Side-chain substitutions in a minibinder against a Bacillus PemK/MazF family toxin

The site on this type II toxin-antitoxin system toxin posed a mixed chemical problem. Its helices set leucines, isoleucines and valines among many charged residues, mostly acidic, so a binder had to cover hydrocarbon while accommodating the charges beside it. All structures and binding effects here were model predictions, and experiments might show otherwise.

Target sequence: MAKFNQNRSFFRGEVYFVNFPREPKLGKESSRIMEGPHRAVVLFDSTFPRKTVVVLPITSLYSDKNTTKDTISSDVILKRLEYTNLNGNDAIYNNTITRDSFIKVDQIRSVSRNYLERHVGKILEKDMVKVDLQLINVLSLQETIEEIIEQRVEERLLEIVEQQEIENNQD

Starting binder, a 79-residue helical design: QRRLSLRERALRILERLAKTNGGISEKDFEDLIDAVVEVAKEVLRALFPGASGEEIEPVVERFADRLRNVFKEVLDELR

Modelled complex:
Amino acid sequence: MAKFNQNRSFFRGEVYFVNFPREPKLGKESSRIMEGPHRAVVLFDSTFPRKTVVVLPITSLYSDKNTTKDTISSDVILKRLEYTNLNGNDAIYNNTITRDSFIKVDQIRSVSRNYLERHVGKILEKDMVKVDLQLINVLSLQETIEEIIEQRVEERLLEIVEQQEIENNQD
Amino acid sequence: QRRLSLRERALRILERLAKTNGGISEKDFEDLIDAVVEVAKEVLRALFPGASGEEIEPVVERFADRLRNVFKEVLDELR
């Protein structure tokens, strides 16, 4: 029973099989939008107050003919060697991928939580950082990030100047 | 009412420092740039808590270089 379950627990960076909805087939030229069951990483915890979840799809780096697929700069490469033979608390990563793969950061999607099927594993923290940095590029957030930095820098520099002014009033 | 540009805000800060210190020494300038670098790292680590220093360093250096150029232009205007 793949019905919505508000009590289902999940955390950012976990990987599930997700059954993506089928696109209407008018004109049937390839849309390149992923359909059907695929591994996907969730981008927020189940405590987020919506009945949906935002995910990024994952696909193998190799085609059925064992040739390497074309990638773009926003893709995050996952190396199978880093996701195998881990011990203890890190064993959760071992089944996340079975081949070299990549996360399609540009194919960010919101889906019903009912589309989350089997839990598969988790993305390594270092690879999730790469996802975060690529989201800045995909969502064009560079100017916003720079504005945040500029405001905080200005605050700090004014504090420095004010402290210098206090010290020099001893004359 | 328009917001002050980065250049205009830099001018205000550098004018105050120059008045207080009787000018802006090379040490004062480098100390300001060091503070910029430190704050940029703090902000980026707060926004991306798992990021390593190596991952944020190019962003920090690009931002610091931009502010260094703005400060140098403003100092040339103050002379």

All mutations were in the binder, and each mutant was built from and compared with the best design so far.

Valine in place of both Leu44 and Ala51, with phenylalanine in place of Arg66, probably left the binder holding the target less tightly. Val51 gained packing against target Val129, but the shorter Val44 only grazed target Ile149, and Phe66 could not keep the salt bridge to target Glu150. Those losses may have outweighed the gain.

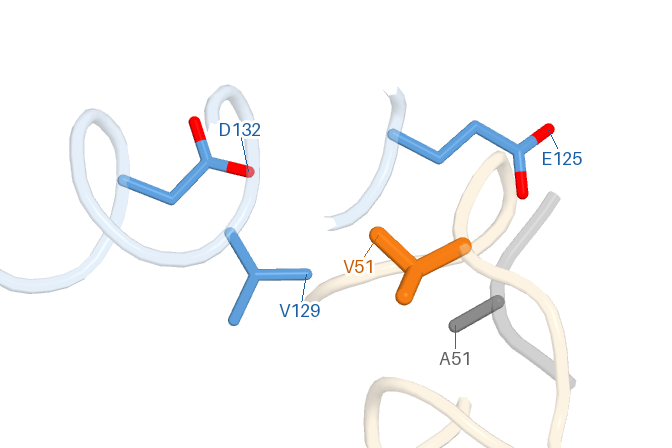
Valine in place of Ala51 near target Glu125, Val129 and Asp132, with the old side chain gray, the new one orange and target residues blue. These views use one predicted model apiece and draw its polar contacts as dashes; the text follows the consensus of the predictions, so the two can differ.

Binding under lysine in place of Ile13 and tyrosine in place of Glu38 was predicted to be severely impaired, and no reliable complex emerged. Glu38 had made no lasting contact, whereas Ile13 had rested on target Glu154, Leu157 and Leu158. A charge against those leucines was the likelier cause.

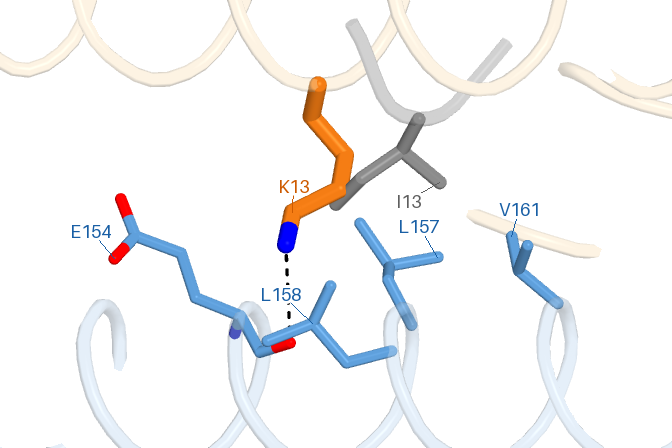
Lysine in place of Ile13, with target Glu154, Leu157, Leu158 and Val161.

When the binder was modified with phenylalanine in place of Arg12, lysine in place of Leu44 and tyrosine in place of Phe48, its predicted affinity fell sharply, leaving its placement uncertain. Arg12 had not engaged the target. Leu44 had covered target Ile149 and Phe48 target Asp132 and Ile136, so an amine or hydroxyl there may have been costly to bury.

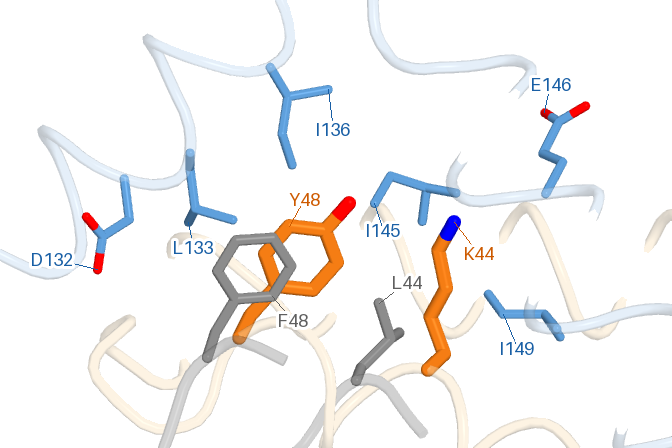
Tyrosine in place of Phe48 and lysine in place of Leu44, with target Asp132, Ile136 and Ile149.

With isoleucine in place of Leu17, leucine in place of Phe63 and glutamate in place of Arg66, modelled binding weakened greatly and no dependable arrangement was found. Leu17 had lain against target Val161 and Gln164, and Phe63 against target Ile149, Glu150 and Val153. Glu66 plausibly turned an attraction to target Glu150 into repulsion, although its effect was not isolated.

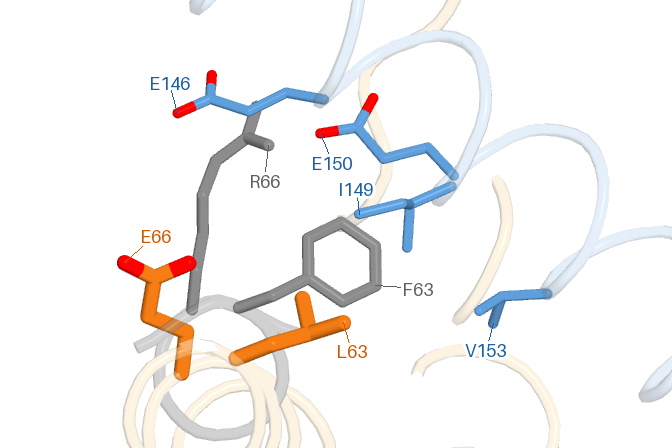
Leucine in place of Phe63 and glutamate in place of Arg66, with target Glu146, Ile149, Glu150 and Val153.

Lysine in place of Arg12, tyrosine in place of Gly50 and isoleucine in place of Phe63 probably left binding about as tight as before. Lys12 and Ile63 made no steady contact, and binder Arg66 lost its salt bridge. Perhaps in compensation, Tyr50 met the target's own Arg12, and the backbone of binder Ser52 hydrogen-bonded to target Glu125.

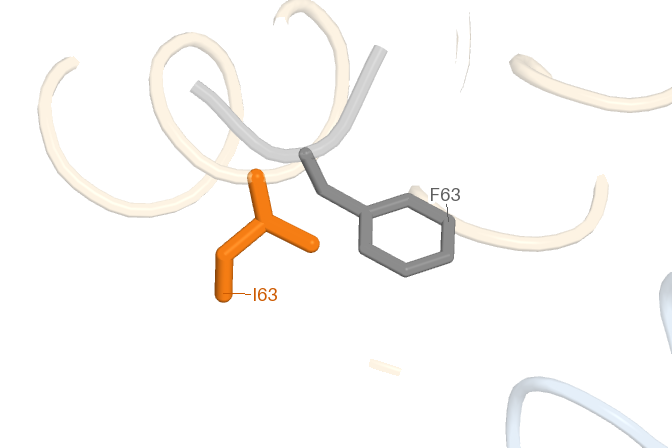
Isoleucine in place of Phe63, with no target residue close enough to be drawn.

Binding under lysine in place of Arg16, phenylalanine in place of Leu32 and leucine in place of Phe48 was computed to be much poorer, without a trustworthy complex. Arg16 had lain on target Val161 and paired with target Glu165, and Leu32 had brushed target Leu157 and Ile160. Charge and hydrophobicity were conserved, suggesting a problem of shape.

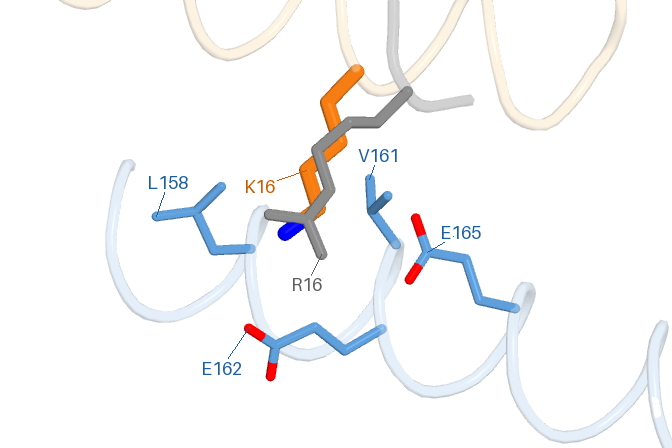
Lysine in place of Arg16, with target Leu158, Val161, Glu162 and Glu165.

On taking histidine in place of Arg9, arginine in place of Thr20 and serine in place of Leu44, the binder lost much of its predicted affinity and could not be placed reliably. The shorter, mostly neutral histidine would hardly reproduce Arg9's salt bridges to target Glu150 and Glu154. Arginine may have crowded target Gln164, Glu165 and Asn168, where Thr20 had fitted, and serine offered target Ile149 little hydrocarbon.

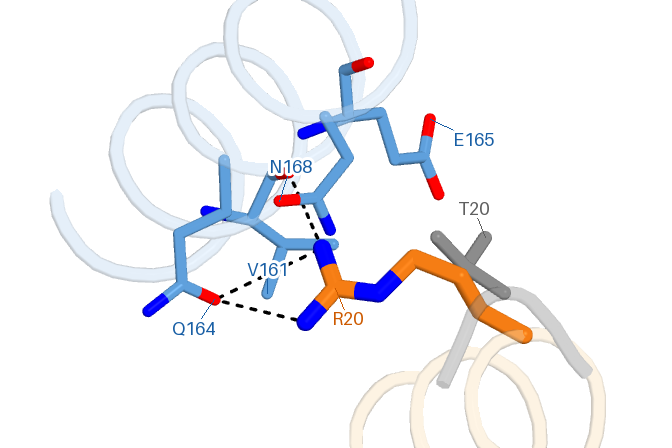
Arginine in place of Thr20, with target Val161, Gln164, Glu165 and Asn168.

With aspartate in place of each of Glu38, Leu44 and Glu55, predicted binding weakened drastically, and the model settled on no credible complex. The glutamates were merely shortened, although Glu55 had touched target Val129. Asp44, a carboxylate where leucine had covered target Ile149, was the stronger suspect.

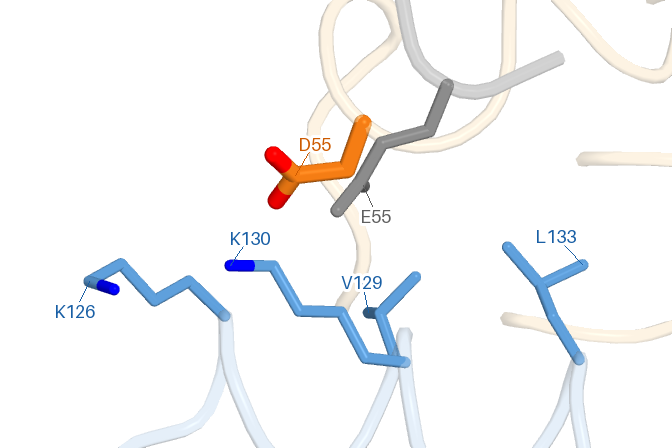
Aspartate in place of Glu55, with target Lys126, Val129, Lys130 and Leu133.

Lysine in place of Arg12 and threonine in place of Phe63 probably left affinity about the same. Position 12 stayed clear of the target, while Thr63 kept target Ile149 but no longer reached Glu150 or Val153. The aromatic ring again appeared dispensable.

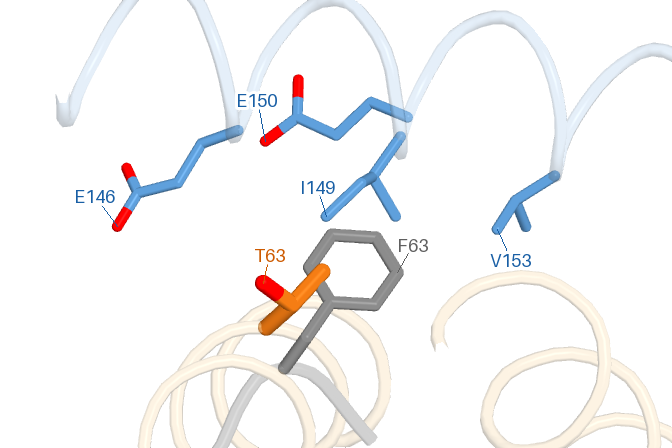
Threonine in place of Phe63, with target Glu146, Ile149, Glu150 and Val153.

Binding under phenylalanine in place of Leu6 and alanine in place of Leu44 was predicted to be roughly preserved. Phe6 extended the packing on target Glu150 to Val153, while Ala44 scarcely reached target Ile149 and binder Arg9 lost its bridge to target Glu150. A small nonpolar residue at 44 was thus tolerable, at least alongside Phe6.

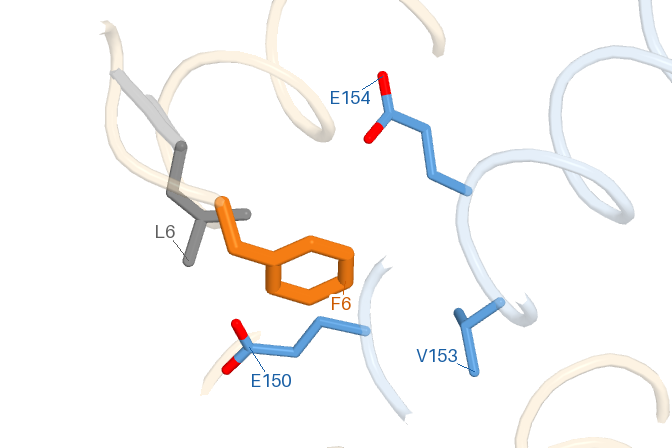
Phenylalanine in place of Leu6, with target Glu150, Val153 and Glu154.

When the binder received alanine in place of Val39 and arginine in place of Glu42, its computed affinity fell steeply and its position became uncertain. Val39 had packed against target Arg152, Val153 and Arg156, and Glu42 had just reached Arg152. Lost bulk, a positive charge beside those arginines, or both could have been responsible.

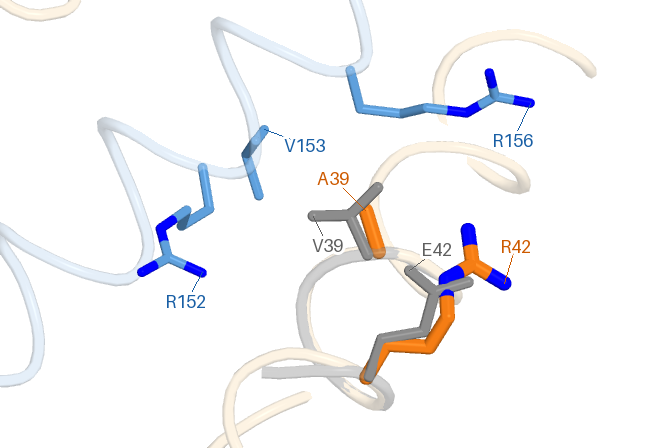
Alanine in place of Val39 and arginine in place of Glu42, with target Arg152, Val153 and Arg156.

With threonine in place of Val39 and isoleucine in place of Val70, modelled binding held about steady. Threonine, similar in shape to valine, stayed against target Arg152 and Arg156 but let go of Val153. Position 70 had no persistent contact before or after.

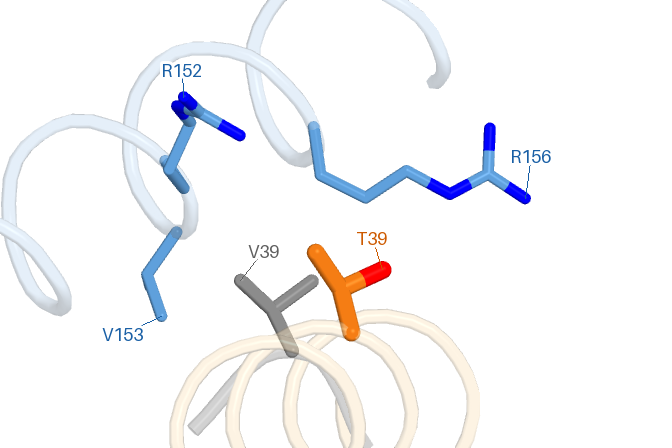
Threonine in place of Val39, with target Arg152, Val153 and Arg156.

Serine in place of Arg16, leucine in place of Phe48 and aspartate in place of Ala51 probably left the binder less tightly bound. Ser16 gave up the packing on target Val161 and the salt bridge to target Glu165. Leu48 only skimmed the patch around target Ile136, and Asp51 brought a like charge near target Glu125. Any of these could have contributed.

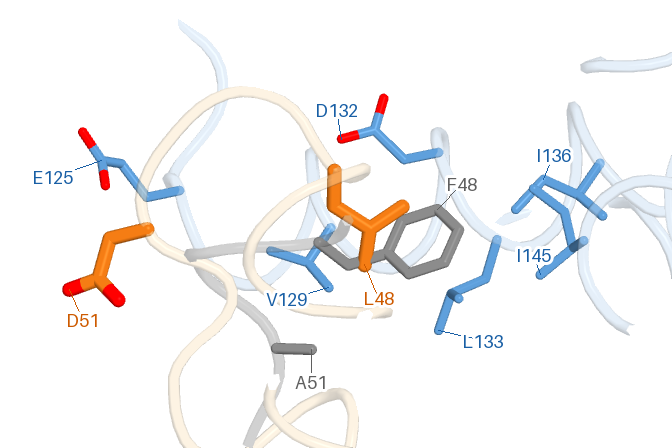
Leucine in place of Phe48 and aspartate in place of Ala51, with target Glu125, Val129, Asp132, Leu133 and Ile136.

Binding under lysine in place of Glu42, glutamate in place of Phe48 and valine in place of Phe71 was predicted to be heavily impaired, with no convincing complex. Lys42 near target Arg152 and Glu48 near target Asp132 both risked repulsion. The ring contacts of Phe48 with target Ile136 and of Phe71 with target Leu157 were also removed.

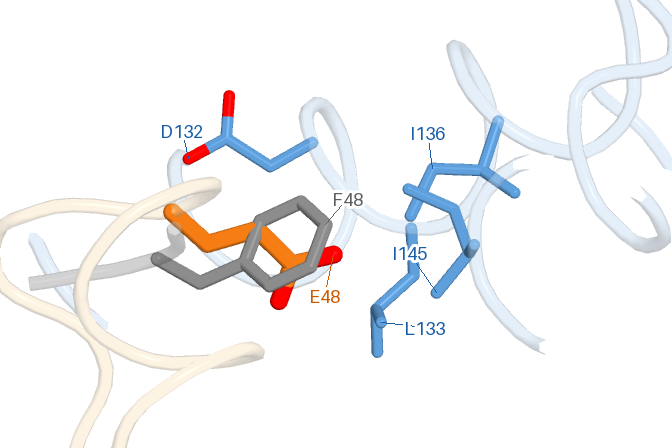
Glutamate in place of Phe48, with target Asp132, Leu133, Ile136 and Ile145.

When the binder was given alanine in place of Arg12, threonine in place of Val39 and glutamate in place of Ala46, its predicted affinity rose. Glu46 formed a salt bridge with target Arg152, where alanine had made no stable contact. Ala12 stayed off the target, and Thr39 packed on target Arg152 and Val153 but not Arg156. The new bridge was the likeliest explanation, though it was not tested alone. All three mutations were carried forward, making this the best design so far.

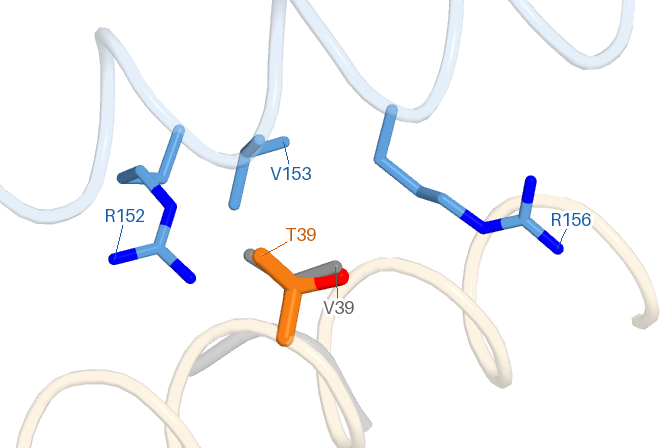
Threonine in place of Val39, shown beside target Arg152, Val153 and Arg156.

With aspartate in place of Glu55 and leucine in place of Phe71, predicted binding improved, and both mutations were kept. Position 55 moved its packing from target Val129 to Lys130 and Leu133, where the lysine may have suited an acid, although no salt bridge appeared. Leu71 lost the contact with target Leu157, so the contacts did not clearly explain the gain.

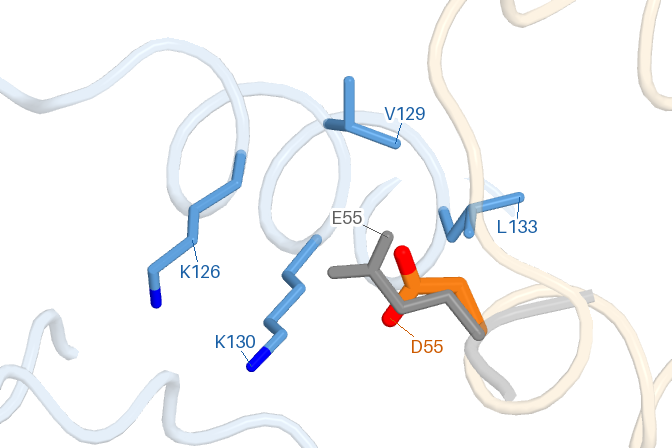
Aspartate in place of Glu55, shown beside target Lys126, Val129, Lys130 and Leu133.

This last mutant, carrying Ala12, Thr39, Glu46, Asp55 and Leu71, was the best overall. It was predicted to bind far better than the starting design, with a confidently modelled interface.

Final binder: QRRLSLRERALAILERLAKTNGGISEKDFEDLIDAVVETAKEVLRELFPGASGEDIEPVVERFADRLRNVLKEVLDELR

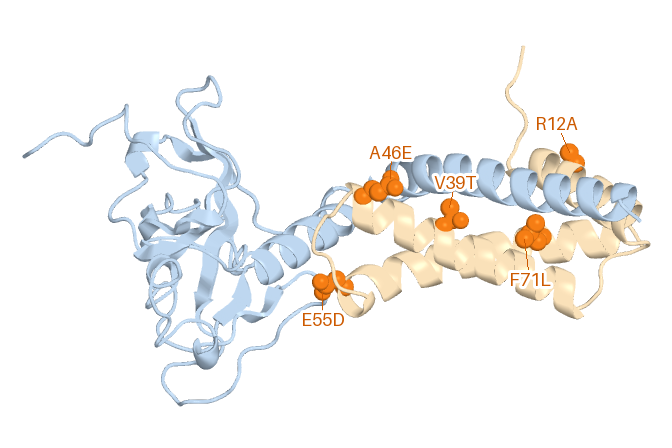
The final complex, with the target pale blue, the binder pale orange and the side chains that differ from the start as orange spheres.

The predictions favored nonpolar binder residues along the target's hydrophobic stripe from Ile148 to Val161: Ile13, Leu17, Leu32, Val36, Val43, Leu44 and Leu47. They also favored Phe48 against target Leu133 and Ile136, since every mutant replacing it fared worse. Along the edges they favored complementary charge, with binder Arg9, Arg16 and Arg66 facing target glutamates and binder Glu46 facing target Arg152. Compact binder residues suited the remaining spots: valine or threonine at 39, Thr20 by target Asn168, and Asp55 by target Lys130. Positions 12 and 63 tolerated several side chains, and 71 accepted leucine. Although the mutations were always tested in groups, the predictions argued against charge at binder position 13, polar residues at 44, positive charge at 42, and acids at 48, 51 or 66, close to the target's own carboxylates.